Target, a protein containing an AsnC/Lrp transcription regulator ligand binding domain: MRAYILVDIQPGRESDILTHLATVEGIVYADVVHGAFDLVVVLEGDPETIDKTIMRIRRLPYVKKTESMLSFHPTSWEELSYELSSGTMAKSRVERT

Starting binder, a nanobody of 124 residues: QVQLVESGGGLVQAGGSLKVSCAASGRTFIAYSFAWFRQAPGKEREFVSGINFSGSTYYADSVKGRFTISRDNTKNTVSLQMDSLKPEDTAVYYCAAALFRKYDLDDPKRYSYWGQGTQVTVSS

Predicted starting complex, target first:
Amino acid sequence: MRAYILVDIQPGRESDILTHLATVEGIVYADVVHGAFDLVVVLEGDPETIDKTIMRIRRLPYVKKTESMLSFHPTSWEELSYELSSGTMAKSRVERT
Amino acid sequence: QVQLVESGGGLVQAGGSLKVSCAASGRTFIAYSFAWFRQAPGKEREFVSGINFSGSTYYADSVKGRFTISRDNTKNTVSLQMDSLKPEDTAVYYCAAALFRKYDLDDPKRYSYWGQGTQVTVSS
């Protein structure tokens, strides 16, 4: 199971949040974003672990707001390769050299 | 947000050892995953080794057992110990960083920050 957590952070406290997030279990990657939220955190795990981790993120200092989106069957972005430019969703191969 | 500076490259004889280091700036070092990539003339950049923010390590098959990646969260450094060096290890070695990347450390497109590289030359 995968979850996407949008995090809104108190301005000027972004580095503090990242330091705290380094102690959080279940994070598989994150990205700094622009808009209504400042950070996307991606979690993977069983539902109990994800729920516990979401609650922990909400309680971190300087976190103003979170929104959670759950995915039970995530599709790999690697499968959506360069073929998207033609408007055709074709299976692509990952080539290794 | 993160600046990376590699050091420790040089010339070494085949079978020798060399340690390359990557100094990273900023107080958020512990939130980053790091990897070493290398590029030889006329070749594509290839994954060498990675260490994620949790301390898990990953190696390309070609270096497994010869190279050791480590990180020091107090000195903000990532190191690659290279033993039993071969002429085919000759390349520019680049340090790269990505925020909280736990998996897929071998894809260069996943890294937001790159150093300038350090030359490693292995003579026969």

The site on the target combines helical residues S15, L18, T19, L21 and A22, loop residue I27, and strand residues V28 to V32 and L39. The starting binder meets it with T28, I30 and A31 in CDR1, F53 in CDR2, and L99 to Y103 in CDR3. Numbering is sequential along each chain and follows no antibody scheme.

All structures and binding outcomes here are computational predictions, not assay results. Each mutant carries one or more swaps in the binder and is compared with the parent sequence, the best design up to that point.

Problem. Would the R101→Y/Y103→H mutant outcompete the parent sequence for the target?

Solution. No, it is predicted to lose. In the parent sequence, R101 rests against target Y29 and Y103 against target V28, whereas the mutant cannot be placed reliably. The smaller, more polar histidine may cover the valine less well, but the effects of the two swaps cannot be separated. Neither is kept.

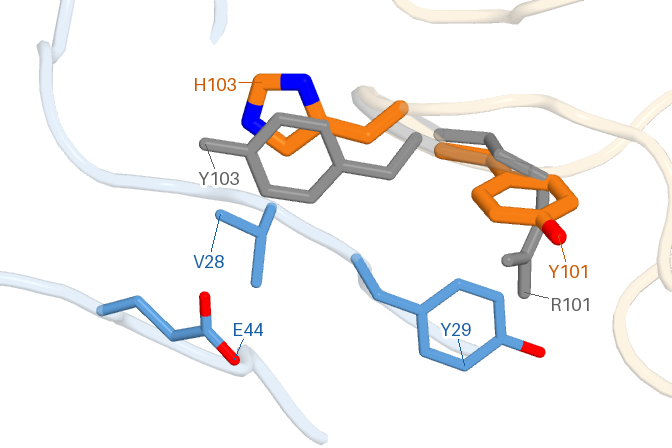
R101→Y/Y103→H near target V28, Y29 and E44, with old side chains in gray, new ones in orange and target residues in blue. In every panel, a dashed line is a polar contact in that particular model; the text counts only contacts that most of the models share.

Problem. What happens to binding in the I30→V/F100→Y mutant?

Solution. Predicted binding goes down, and the parent sequence stays. Binder I30 touches target A22, while F100 nestles among target L18, L21, A22, I27, Y29 and A30. The mutant has no dependable binding mode. A hydroxyl may be costly to bury in that largely nonpolar pocket, and valine's shorter reach could also contribute.

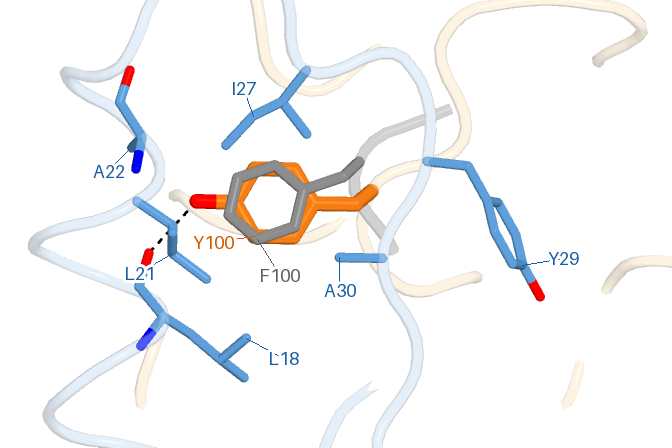
F100→Y among target L18, L21, A22, I27, Y29 and A30.

Problem. True or false: the L99→I mutant would outperform the parent sequence in binding the target.

Solution. False, it is expected to underperform badly and is dropped. Binder L99 fits against target L18 and A30, and with isoleucine no convincing complex emerges. The two side chains share size and hydrophobicity, so shape probably matters: isoleucine branches closer to the backbone.

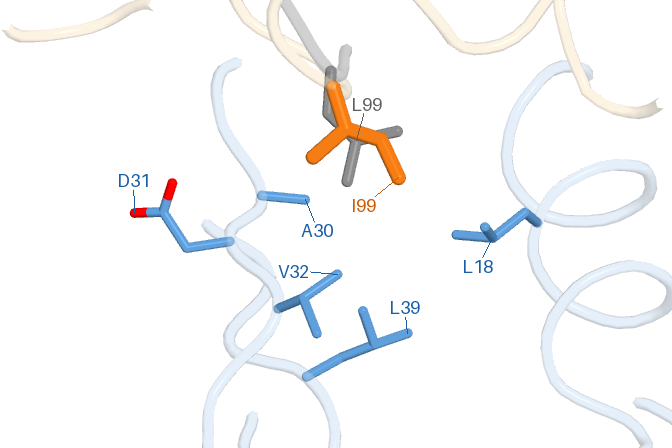
L99→I beside target L18, A30, D31, V32 and L39.

Problem. Does R27→N/R101→Y sacrifice binding strength?

Solution. No, predicted strength improves, and this mutant becomes the parent sequence. Binder R27 only grazes target D16 and T19, whereas N27 hydrogen bonds to target S15. Binder Y101 takes over the arginine's contact with target Y29, and binder R110 now lies against that same tyrosine and forms a backbone hydrogen bond to it. Either region could supply the gain. Since Y101 is acceptable here, suspicion for the earlier loss shifts toward Y103→H.

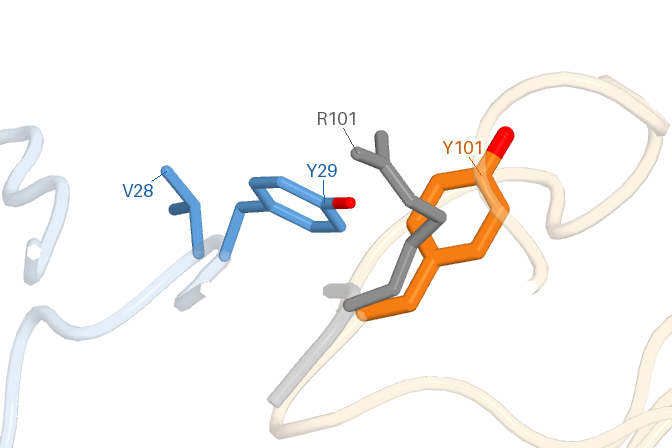
R101→Y beside target V28 and Y29.

Problem. Please say whether T28→L tends to improve or spoil binding.

Solution. It is predicted to spoil binding severely and is not kept. Binder T28 sits against target S15 and L18, and the leucine mutant finds no clear placement. A small, partly polar side chain probably suits this close approach to the helix better than a bulkier hydrocarbon.

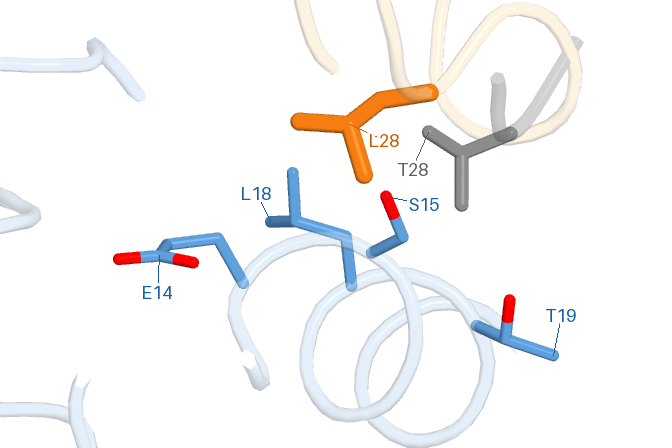
T28→L near target E14, S15, L18 and T19.

Problem. Can you tell whether binding gets worse or better with F100→G/K102→R?

Solution. Much worse, by prediction, so the parent sequence stands. Binder F100 fills the pocket between helix and strand, and the backbones of F100 and K102 hydrogen bond to those of target Y29 and V28, respectively. The mutant's position is uncertain. Glycine would empty the pocket and loosen the loop, a plausible cause, although the arginine's share is unknown.

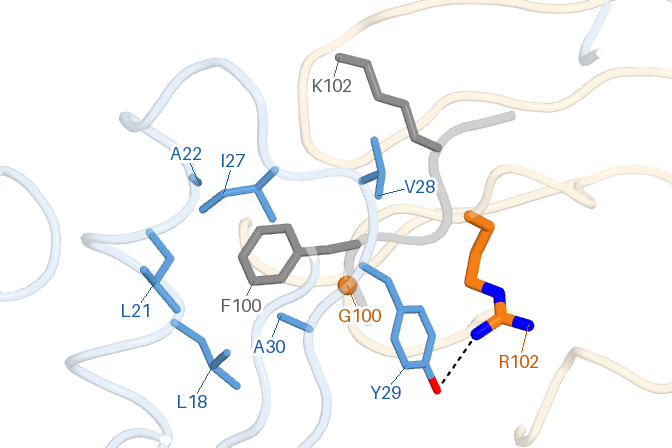
F100→G/K102→R with target L18, L21, A22 and I27 to A30.

Problem. Would the R110→K mutant outcompete the parent sequence?

Solution. Yes, it is predicted to, and K110 is carried forward. Like the arginine, the lysine leans on target Y29 and hydrogen bonds to it through the binder backbone. The positive charge is also preserved, and these unchanged contacts do not explain the gain.

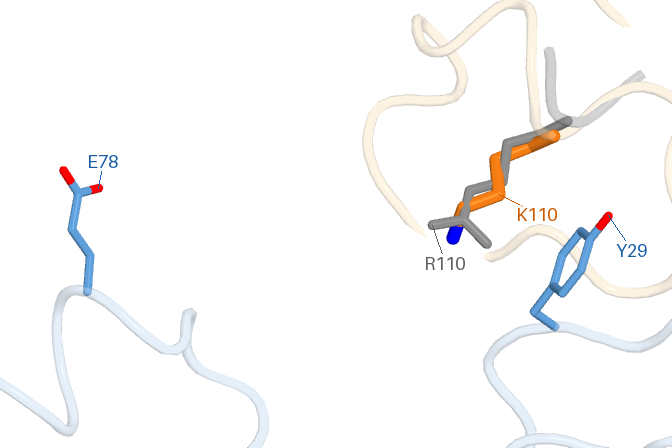
R110→K with target Y29 and E78.

Problem. What happens to binding in the N27→A/D107→N mutant?

Solution. Computed binding goes up, and both swaps join the parent sequence. Binder A27 gives up the asparagine's hydrogen bond to target S15, so that bond appears dispensable. Position 107 has no lasting contact with the target before or after. Removing a negative charge or altering loop preferences might help, but the contacts supply no reason and neither swap can be credited alone.

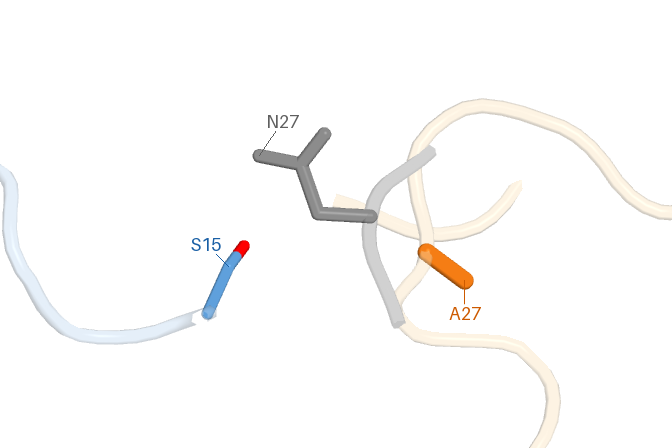
N27→A beside target S15.

Problem. True or false: the L99→K/Y103→A mutant would bind better than the parent sequence.

Solution. False, it is predicted to fall far short and is discarded. In the current parent sequence, L99 contacts target L18 and A30 and pairs its backbone with the latter, while Y103 covers target V28. No trustworthy complex is found for the mutant. Lysine brings charge to a nonpolar patch and alanine removes a ring, and either could be damaging.

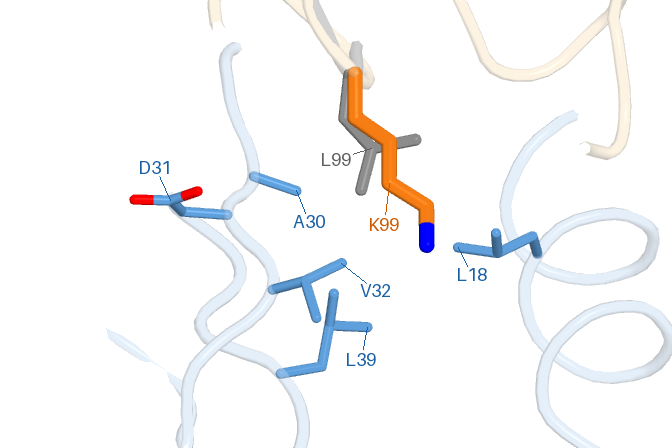
L99→K overlaid on the parent complex, near target L18, A30, D31, V32 and L39.

Problem. Does T28→L/F100→Y sacrifice binding strength?

Solution. Yes, a great deal of predicted strength is lost, and neither swap is kept. Binder T28 now hydrogen bonds to target S15 while touching target L18, and leucine has no hydroxyl to offer. Tyrosine, conversely, adds one to the nonpolar pocket of binder F100. The mutant's placement is unresolved. Because T28→L is harmful alone, this result says little about the tyrosine.

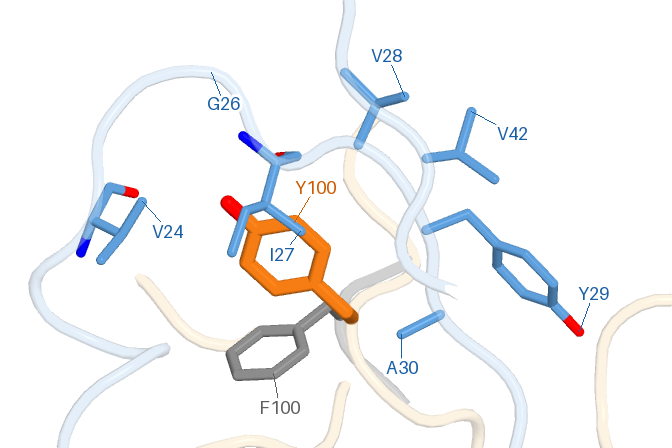
F100→Y overlaid on the parent complex, near target V24, G26 to A30 and V42.

Problem. Could you say whether F100→M/K102→I tends to improve or spoil binding?

Solution. It spoils modelled binding heavily, leaving the parent sequence unchanged. Neither the pocket contacts of binder F100 nor the pairing of K102 with target V28 can be recovered with confidence. Methionine is hydrophobic but lacks a broad, rigid ring, and isoleucine might crowd the paired backbones. Either could be responsible.

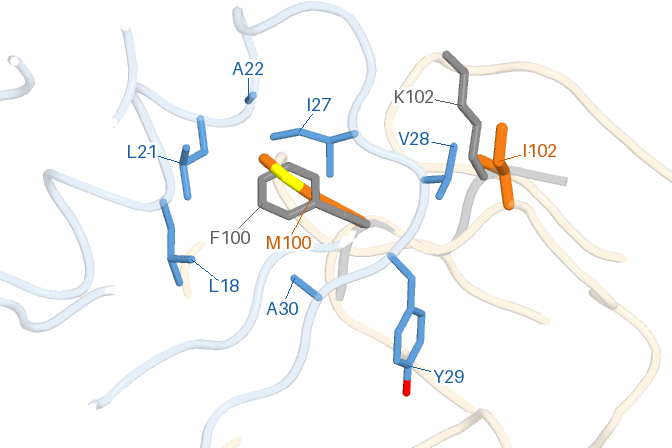
F100→M/K102→I overlaid on the parent complex, with target L18, L21, A22 and I27 to A30.

Problem. Does binding get worse or better with D106→E/S112→D?

Solution. Far worse in the prediction, so both swaps are dropped. Binder D106 has no persistent target contact and S112 only brushes target D31, yet the mutant has no well-defined position. An aspartate at 112 might repel target D31, or either swap might reshape CDR3. Such sparse contacts cannot settle it.

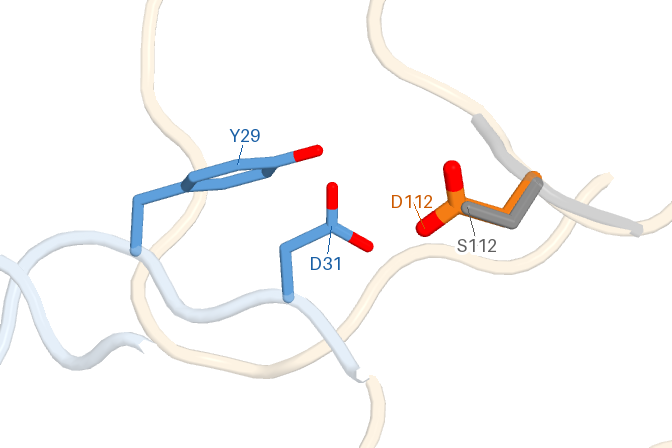
S112→D overlaid on the parent complex, near target Y29 and D31.

Problem. Would the L99→R mutant outcompete the parent sequence for the target?

Solution. No, it is expected to lose by a wide margin and is set aside. The fit of binder L99 against target L18 and A30 gives way to an uncertain arrangement. This single swap suggests that a long, charged side chain is poorly suited to the hydrophobic patch.

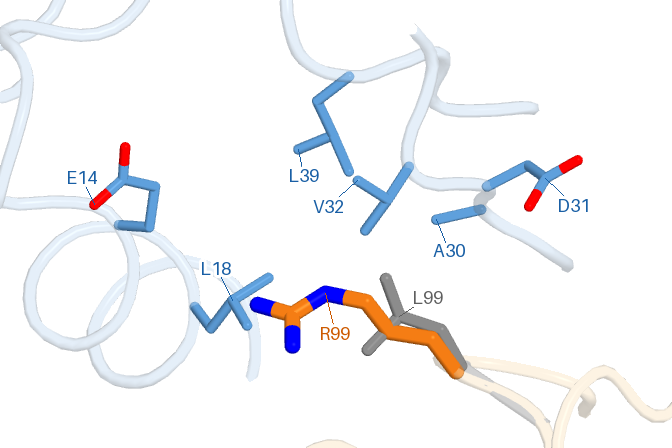
L99→R overlaid on the parent complex, near target E14, L18, A30 to V32 and L39.

Problem. What happens to binding in the F53→K/F100→P mutant?

Solution. Predicted binding drops steeply, and the parent sequence stays. Binder F53 only skims target I27, whereas F100 supplies both pocket contacts and a backbone hydrogen bond with target Y29. The mutant cannot be located with confidence. Proline lacks both the aromatic ring and a backbone NH, making it the likelier cause, though it is not tested alone.

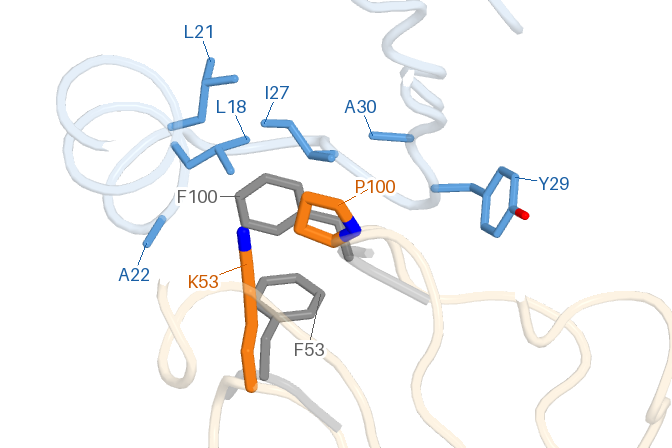
F53→K/F100→P overlaid on the parent complex, with target L18, L21, A22, I27, Y29 and A30.

Problem. True or false: the T28→L/S112→D mutant would outperform the parent sequence.

Solution. False, its computed binding is far weaker, and it is rejected. No reliable complex emerges. Leucine would presumably forfeit the hydrogen bond from binder T28 to target S15, and aspartate would put a negative charge near target D31. Since T28→L alone does great harm, the case against S112→D remains unproven.

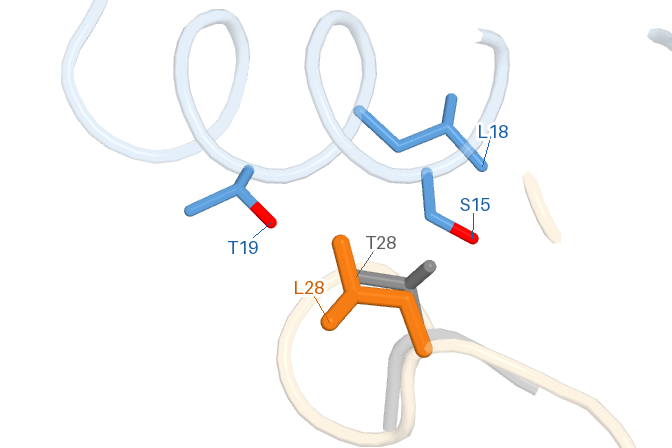
T28→L overlaid on the parent complex, beside target S15, L18 and T19.

Problem. Does Y101→F sacrifice binding strength?

Solution. Yes, predicted strength falls sharply, so Y101 stays. It lies against target Y29, and removing just its hydroxyl leaves the binder without a clear placement. Tyrosine and the original arginine both have polar tips, which may suit this position. No hydrogen bond from the hydroxyl to the target is seen, however, so the contacts leave the size of the loss unexplained.

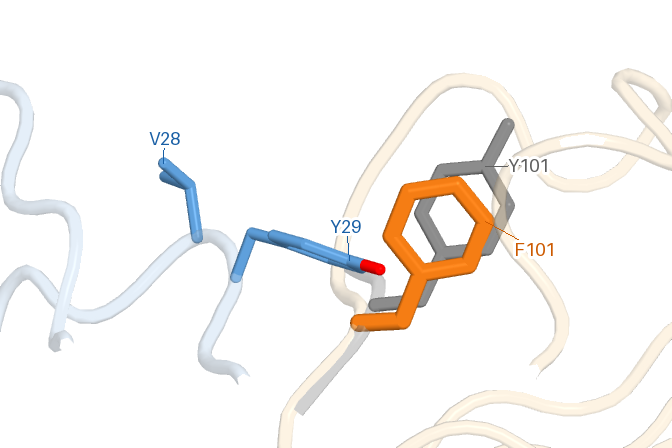
Y101→F overlaid on the parent complex, beside target V28 and Y29.

Problem. Please say whether F100→R tends to improve or spoil binding.

Solution. It is expected to spoil binding greatly and is not adopted. Binder F100 is surrounded by target L21, A22, I27, Y29 and A30, while the arginine mutant has no dependable fit. Burying a charge among those residues is probably too costly, so bulk alone seems insufficient.

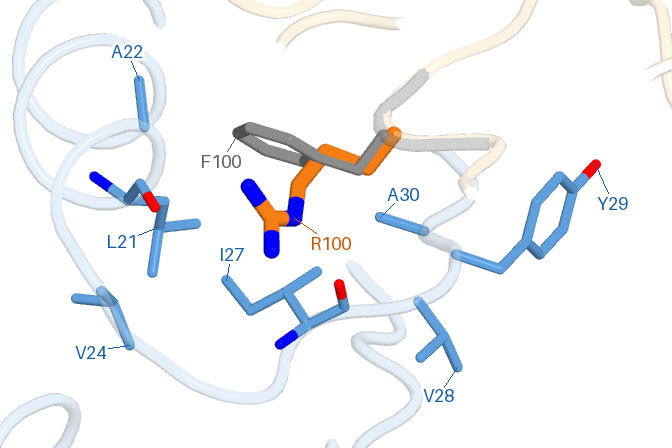
F100→R overlaid on the parent complex, among target L21, A22, V24 and I27 to A30.

Problem. Can you tell whether binding gets worse or better with I30→P?

Solution. Much worse, as modelled, and I30 is retained. The isoleucine rests on target T19 and A22, but proline hardly reaches the latter, and the binder shifts. Binder A31 gains contact with target L18, K102 a hydrogen bond to the backbone of target I27, and Y103 contact with target E78. In exchange, binder L99 and F100 lose their backbone bonds with target A30 and Y29, and Y101 leaves target Y29. The new contacts apparently cannot compensate for the disrupted strand pairing.

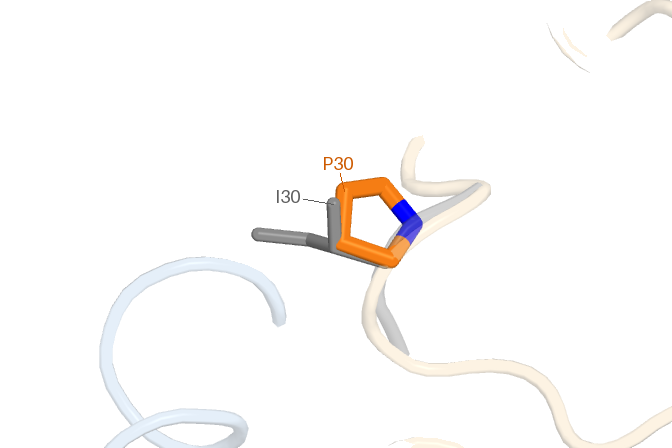
I30→P, with the parent binder overlaid on the mutant's pose and no target residue near enough to draw.

Problem. Would the L99→F/Y103→W mutant outcompete the parent sequence?

Solution. No, it is predicted to lose heavily, and the parent sequence stands. Both swaps enlarge contacting side chains, L99 against target L18 and A30 and Y103 against target V28, and the resulting complex is poorly defined. Extra bulk may hold the paired backbones apart, though neither swap is isolated.

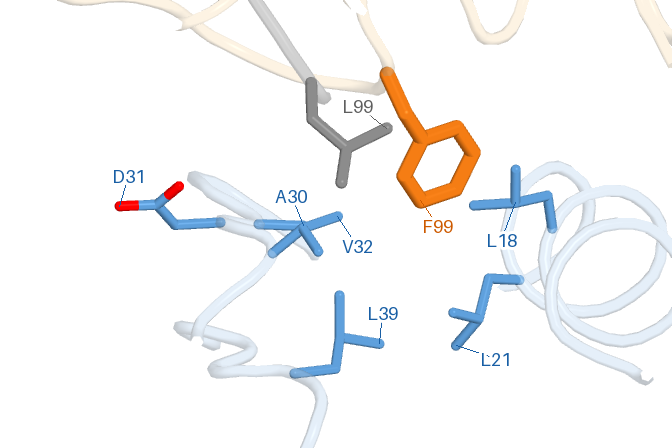
L99→F among target L18, L21, A30, D31, V32 and L39.

The best design overall carries R27→A/R101→Y/D107→N/R110→K relative to the start: QVQLVESGGGLVQAGGSLKVSCAASGATFIAYSFAWFRQAPGKEREFVSGINFSGSTYYADSVKGRFTISRDNTKNTVSLQMDSLKPEDTAVYYCAAALFYKYDLDNPKKYSYWGQGTQVTVSS

It is predicted to bind far better than the starting nanobody, with moderate confidence in the modelled interface.

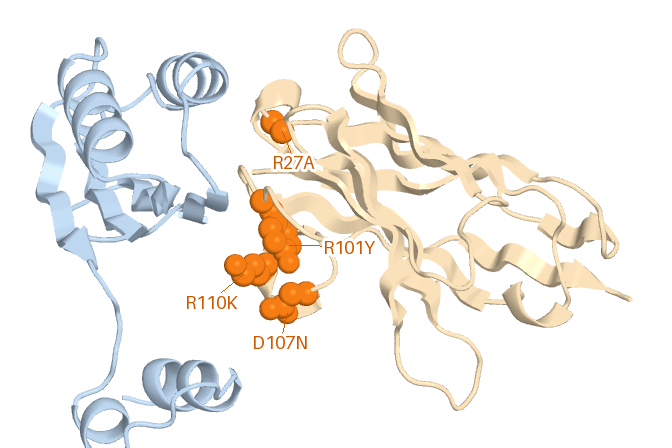
The whole final complex, with the target in pale blue, the binder in pale orange and side chains that differ from the start as orange spheres.

For this target, the predictions favor a CDR3 that runs alongside the strand, with the backbones of binder L99, F100 and K102 bonded to target A30, Y29 and V28. They prefer leucine at 99 against target L18 and A30, and phenylalanine at 100 in the pocket between helix and strand. Tyrosine at 101 and lysine at 110 are favored against target Y29, while binder K102 and Y103, changed only alongside other swaps, cover target V28. On the helix, the preference is for a small hydrogen bonding threonine at binder position 28 beside target S15, and a hydrophobic isoleucine at 30 against target T19 and A22. Binder A27 and N107 are favored as a pair, without steady target contact.

The predictions argue against positive charge at binder positions 99 and 100, leucine at 28 and proline at 30. Other replacements for F100, and an aspartate near target D31, also look unfavorable, though only in paired swaps. Chemical similarity offers little protection at this interface, since L99→I and Y101→F each bring a large predicted loss.